Engineer: What is the target?

Analyst: A MarR family winged helix-turn-helix transcriptional regulator from Merdimonas faecis, possibly just one domain of it. Every structure here is computed, and each effect on binding is a model's estimate rather than a measurement.

Engineer: The target sequence is: MILVKWLSIAERYSKIYLDRLLAPLGLNSSQHMYITVICQNPGITQEEFTELTYLNPSNITRALNSLIRSGFISKETDPKDRRKNCLYPTARAYEANRQILDALDYIKDTLLDGYSPSEKELFLKILKETALRAVALTSQKGDPHHETDTDISKSIGT

The starting 64-residue minibinder is: SFRRAMGKYPEDERADEILRRFLRAKRRGDRAEMKRLIEEFKEAAKGKYPFAVEYMEEQYRRAQ

Here is the predicted structure of the unmutated complex.
Amino acid sequence: MILVKWLSIAERYSKIYLDRLLAPLGLNSSQHMYITVICQNPGITQEEFTELTYLNPSNITRALNSLIRSGFISKETDPKDRRKNCLYPTARAYEANRQILDALDYIKDTLLDGYSPSEKELFLKILKETALRAVALTSQKGDPHHETDTDISKSIGT
Amino acid sequence: SFRRAMGKYPEDERADEILRRFLRAKRRGDRAEMKRLIEEFKEAAKGKYPFAVEYMEEQYRRAQ
Repeated sequence: MILVKWLSIAERYSKIYLDRLLAPLGLNSSQHMYITVICQNPGITQEEFTELTYLNPSNITRALNSLIRSGFISKETDPKDRRKNCLYPTARAYEANRQILDALDYIKDTLLDGYSPSEKELFLKILKETALRAVALTSQKGDPHHETDTDISKSIGT
Repeated sequence: SFRRAMGKYPEDERADEILRRFLRAKRRGDRAEMKRLIEEFKEAAKGKYPFAVEYMEEQYRRAQ
């Protein structure tokens, strides 16, 4: 099926490009969403972050610990609920965030160059809907707690 | 290397403390404190974090 082929190629090579741009910051492409989401939502809990991003929970813990050690993120116990840990960006994270957002804009503008504004808008809408349907396709049967209208793009501020 | 930067620079630790106080002031809607903390952050960071400053200034404008 040509849909899965082209999605895989676009994702793979976008990640290669992001890895090159982020390496001077001490980051790789898998970490960019952590920085952008936490900078957009300072104080977000790890549970809320997991729900917004659809990332594997075990990968999230490892990645957050790495980002804490690298000085991009800090974790603080919620004074109202000591079992909740809130995630805060450091000043260094905001510096990285600007460069990440610029890189993401450059990728978008480069990959969509030559299309009209309405064609770009339609493509991004369909792509987002496709991604959300892929998430739903892989969700466990009988999990009524997932909200199917969650806007991953709006939530991560891309 | 950013391993050296993580714990060796007092201005980074002070800047991050001020940033956290700013985020708390924002959460409670204290615009006057937000404004004071932006200026305090600029002094502490010594020009090191222009995009953190940009973020704080934007949040202050949006809080109006």

Where does it sit?

Analyst: Across the target's strand residues S74, E76 and Y88, loop residues P42 and T90, and a helix bearing A91, Y94, E95 and R98. The binder's first helix lies by the strands, and its third meets that target helix.

Engineer: What does R24H+F41Y+A52G+Y55L do to the binder?

Analyst: It ranks far lower than the start, with no reliable pose. Originally, R24 pairs with target E76, while F41, A52 and Y55 cover target A91 and Y94. Glycine may loosen the third helix, but four simultaneous mutations obscure the cause.

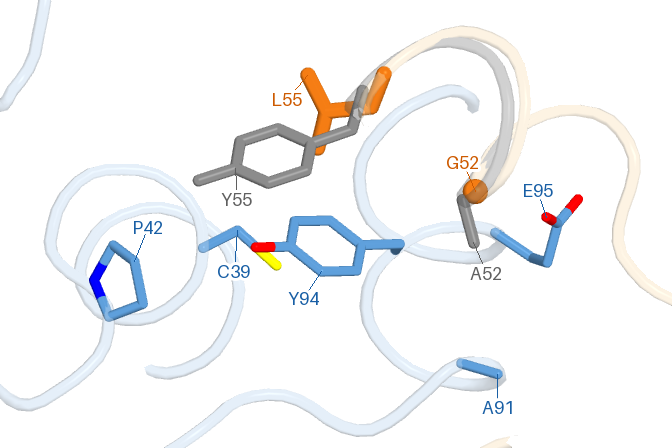
A52G and Y55L near target A91, Y94 and E95, with old side chains gray, new ones orange and target residues blue. Each close-up shows one of several predicted models, with close polar atoms joined by dashes; the text counts only contacts that most of the models share.

Engineer: And R20I+Y55E?

Analyst: That ranks lower. In the first helix, isoleucine packs against target E76 and Y88 but gives up arginine's salt bridge to E76 and hydrogen bond to S74. Binder R24 loses its bridge too, while E55 still touches target Y94. The lost polar contacts may matter, though neither mutation is isolated.

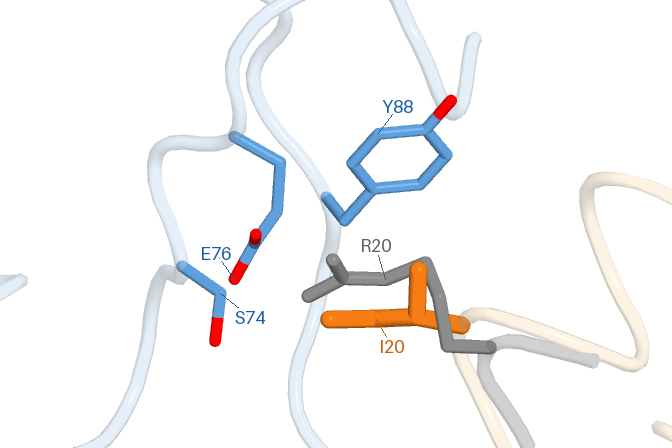
R20I beside target S74, E76 and Y88.

Engineer: What about L19W+R20V+F51E+Y55A?

Analyst: It is predicted to destabilize the complex greatly, and its placement is uncertain. Binder L19 normally nestles against target T90, A91 and Y94, where tryptophan may be too bulky. Glutamate at 51 could also repel target E95.

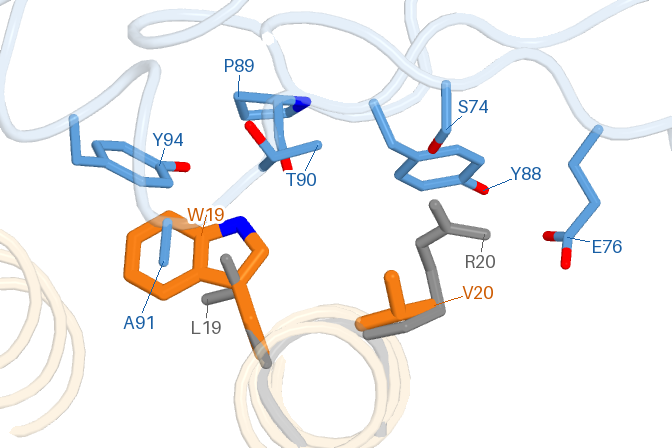
L19W and R20V overlaid on the earlier pose, near target E76, Y88 and Y94.

Engineer: How does F2D+R20T+E54W+Y55L fare?

Analyst: Far lower, again without a trustworthy pose. Binder F2 has no steady contact to lose, but replacing R20 and E54 removes the charges that pair with target E76 and R98, a plausible cost.

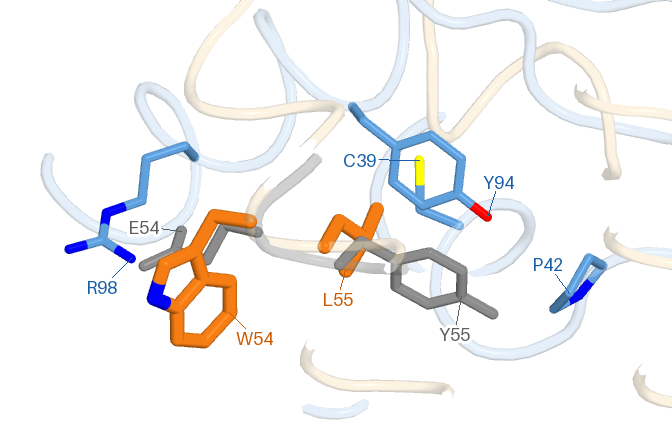
Y55L and E54W overlaid on the earlier pose, near target Y94 and R98.

Engineer: Next is K8A+F51A.

Analyst: This ranks higher and becomes the incumbent. Loop position 8 has no lasting contact either way. In the third helix, A51 keeps the backbone hydrogen bond to target E95 and the packing on E95 and R98, so the ring seems dispensable. Binder M6 moves from target R69 to R92, but the contacts don't clearly explain the gain.

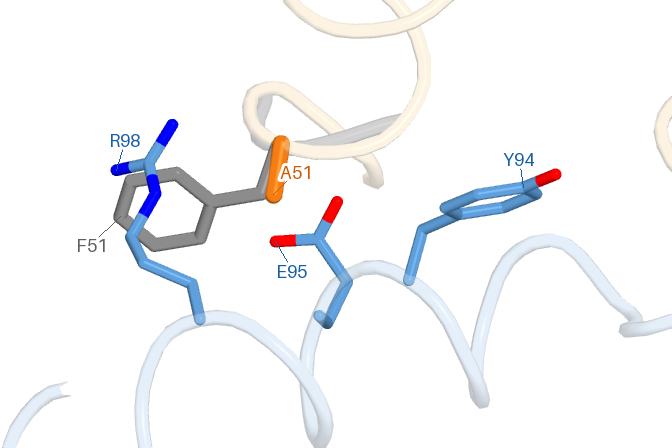
F51A beside target Y94, E95 and R98.

Engineer: What happens with R3K+R24H+A51D+A52E?

Analyst: The design ranks far below the incumbent and has no dependable pose. Both binder alanines donate backbone hydrogen bonds to target E95, so acids there would probably repel it. The arginines that contact target R69, S70 and E76 are also gone.

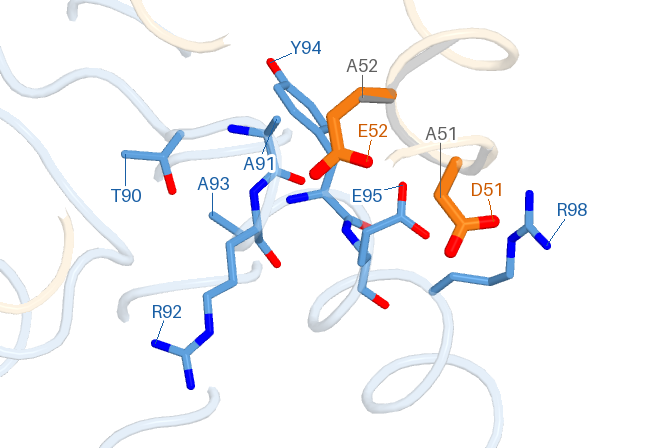
A52E and A51D overlaid on the earlier pose, near target Y94, E95 and R98.

Engineer: And M6Y+D16I+E54Q+Y55W?

Analyst: A large predicted destabilization, with the pose unresolved. Binder D16, in the first helix, hydrogen-bonds to the backbone of target A91, which isoleucine's side chain cannot do. Glutamine cannot form the salt bridge to target R98, and the larger side chains at 6 and 55 may crowd the interface.

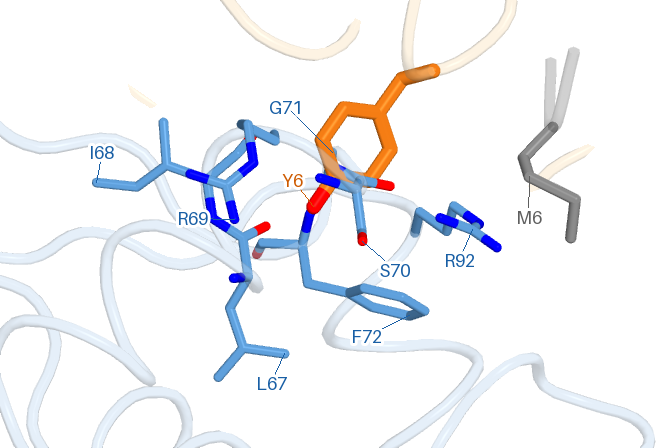
M6Y overlaid on the earlier pose, near target R69, F72 and R92.

Engineer: Where does E11I+R20I+L23H+R27K rank?

Analyst: Higher, making it the new incumbent. The pose shifts. Binder L23 touched only target P42, whereas H23 also packs on Y88 and Y94 and hydrogen-bonds to Y94, suiting a polar ring among tyrosines. I11 gives its loop new contacts with target G71 and R92, I20 trades a salt bridge for packing on E76 and Y88, and binder Y9 gains a backbone hydrogen bond to R92. Together these apparently outweigh the costs: K27 loses the hydrogen bond to target Y88 and sits near the like-charged K84, and binder E54 loses its bridge.

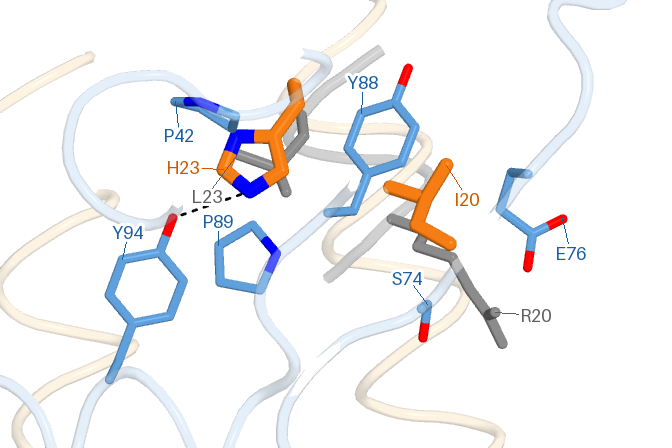
L23H and R20I near target P42, E76, Y88 and Y94.

Engineer: What does I11S+I20R do?

Analyst: It ranks about level, so the incumbent stays. Serine gives up the packing on target G71 and R92, while binder R20 and R24 both bridge to target E76. The changes may offset each other, or neither may matter much.

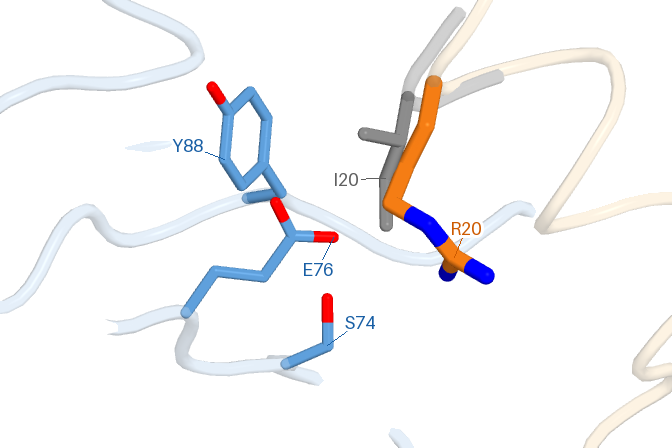
I20R beside target S74, E76 and Y88.

Engineer: How about H23L+Y49W?

Analyst: This pair is predicted to destabilize the complex substantially. Leucine still touches target P42 and Y88 but loses both the packing and the hydrogen bond with Y94. W49 keeps the loop's contacts with target A91, R92 and E95. That points to the histidine, although tryptophan's bulk could contribute.

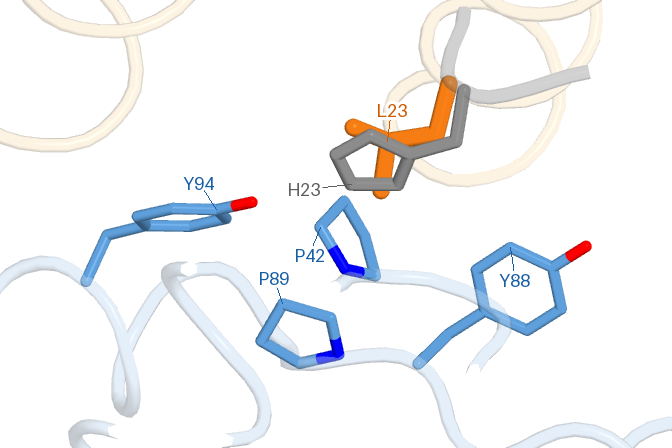
H23L among target P42, Y88 and Y94.

Engineer: And M6I+P50E?

Analyst: The ranking hardly moves, and neither is kept. Binder M6 only grazes the target, whereas I6 packs on target L25, F72 and R92 and forms a backbone hydrogen bond with P24. E50 adds one to target E95, but also brings like charge nearby. Extra contacts don't guarantee a better prediction.

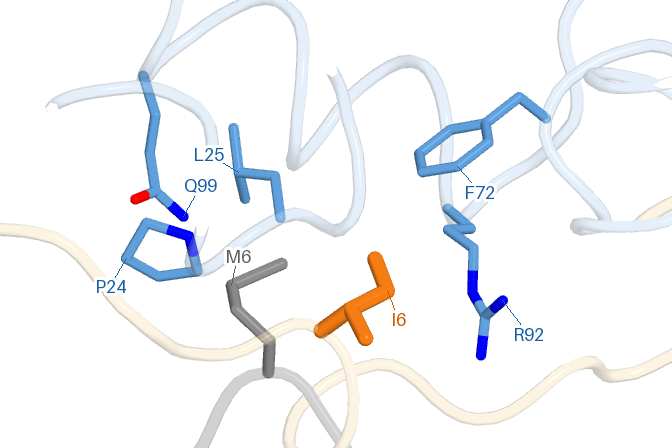
M6I near target P24, L25, F72 and R92.

Engineer: What comes of F2Y+K48Q?

Analyst: It ranks lower. Neither new loop residue holds a steady contact. Binder K48 only brushes target E95, though its charge may help there, and binder Y49 slips off target R92. These small changes explain little.

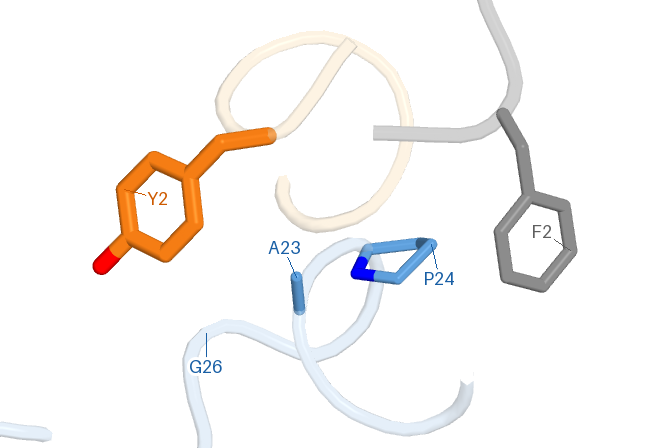
F2Y near target A23, P24 and G26, with the old binder overlaid on the new pose.

Engineer: Then I20T+Y49K+A51Y+Y55R?

Analyst: It falls far below the incumbent. T20 leaves target Y88 and scarcely reaches E76, and K49 loses target R92. Y51 adds contacts with target Y94 and N97, and R55 still touches Y94. Poorer packing at 20 and 49, or new positive charges near the target's arginines, could be responsible.

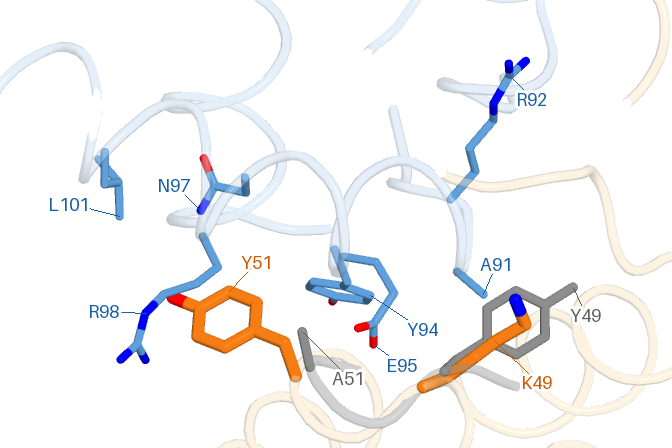
A51Y and Y49K along target A91, R92, Y94, E95 and R98.

Engineer: What about R3K+D16P+I20M+Y49S?

Analyst: Much lower, with no credible pose. Proline removes the side chain that bonds to target A91 and may distort the first helix. Serine at 49 also removes a ring lying across target A91, R92 and E95.

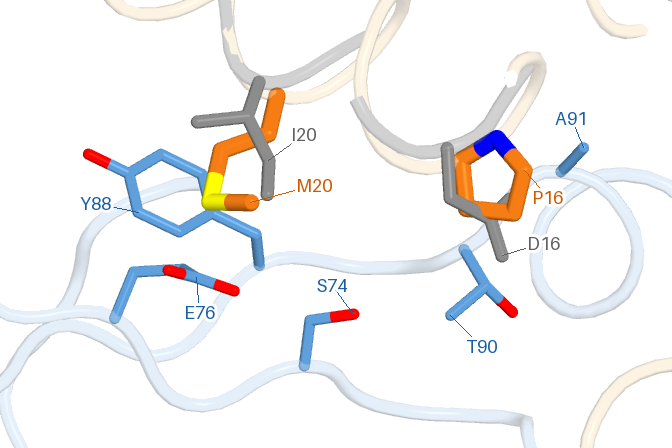
I20M and D16P overlaid on the earlier pose, near target E76, Y88, T90 and A91.

Engineer: And F2Y+D16T+A52K+Y55E?

Analyst: It is predicted to destabilize the complex severely, leaving the placement uncertain. Threonine may not reproduce D16's bond to target A91, and lysine may not fit where A52 meets target Y94 and E95.

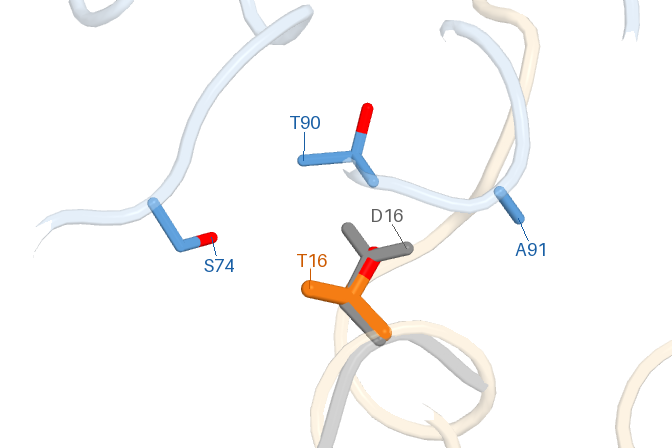
D16T overlaid on the earlier pose, near target S74, T90 and A91.

Engineer: How does Y9K+F41Y+P50V+Y55M compare?

Analyst: It ranks lower, and the pose shifts. K9 loses tyrosine's hold on target R92 and E95, and Y41, in the second helix, barely reaches target A91. M55 stays on target Y94 and V50 gains a backbone bond to E95, but binder H23 and Y49 both lose packing. The losses seem to dominate.

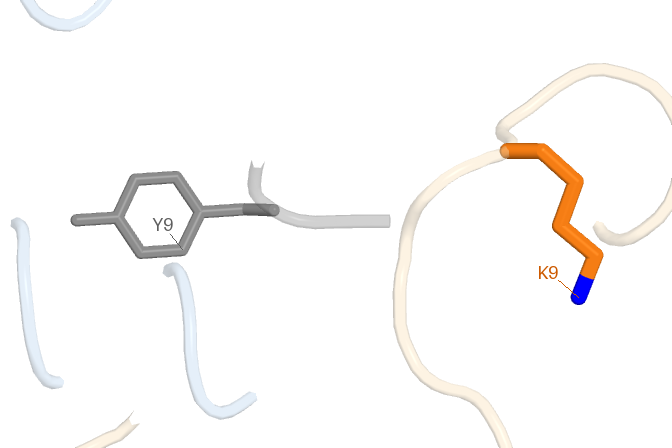
Y9K, with the old binder overlaid on the new pose and no target residue close enough to draw.

Engineer: What does D12N+E13P+R14E+Y55E give?

Analyst: This round ranks higher and replaces the incumbent. Positions 12 to 14 make no steady target contact before or after, but asparagine followed by proline may favor the start of the first helix. E55 still packs on target Y94, binder E54 regains its bridge to target R98, and binder M6 reaches target F72. Y55E also appears in two lower-ranking designs, so it can't take the credit alone.

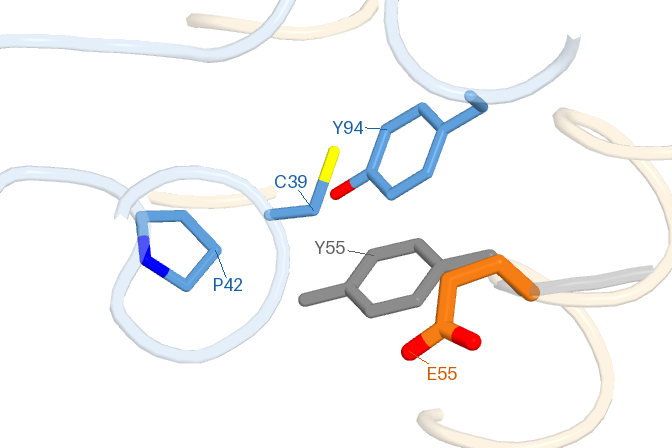
Y55E near target C39, P42 and Y94.

Engineer: Which design is best overall?

Analyst: That one, which ranks far above the start and has a confidently predicted interface. It carries K8A+F51A, E11I+R20I+L23H+R27K and D12N+E13P+R14E+Y55E.

Its sequence is: SFRRAMGAYPINPEADEILIRFHRAKKRGDRAEMKRLIEEFKEAAKGKYPAAVEEMEEQYRRAQ

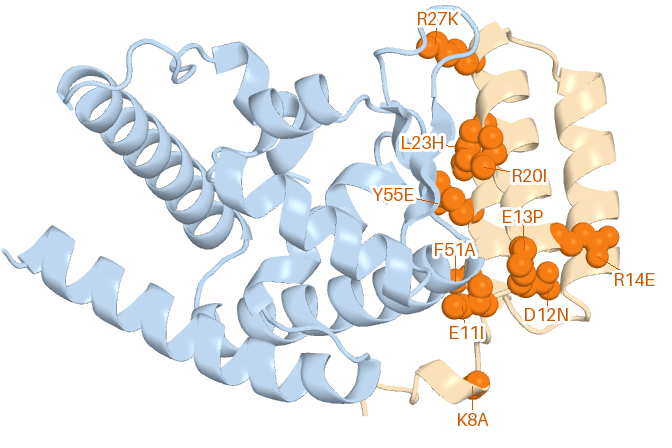
The final complex, with the target pale blue, the binder pale orange and side chains that differ from the start as orange spheres.

Engineer: So what does this target want from a binder?

Analyst: The predictions favor close coverage of target A91, Y94 and E95. In the binder's first helix, that means aspartate at 16 to bond with A91's backbone, leucine at 19 for packing, and histidine at 23 to bond with Y94. Isoleucine or arginine can serve at 20, facing target E76.

In the third helix, they favor alanines at 51 and 52, with backbones bonded to target E95, and glutamate at 54 opposite target R98. Position 55 accepts tyrosine or glutamate. Binder Y9, F41 and Y49 add aromatic packing, while M6 and I11 lie against target R92.

They disfavor designs that replace D16 or H23, put acids at 51 or 52, or add bulk at 19 or 52. All these mutations come in groups, so each preference remains an inference.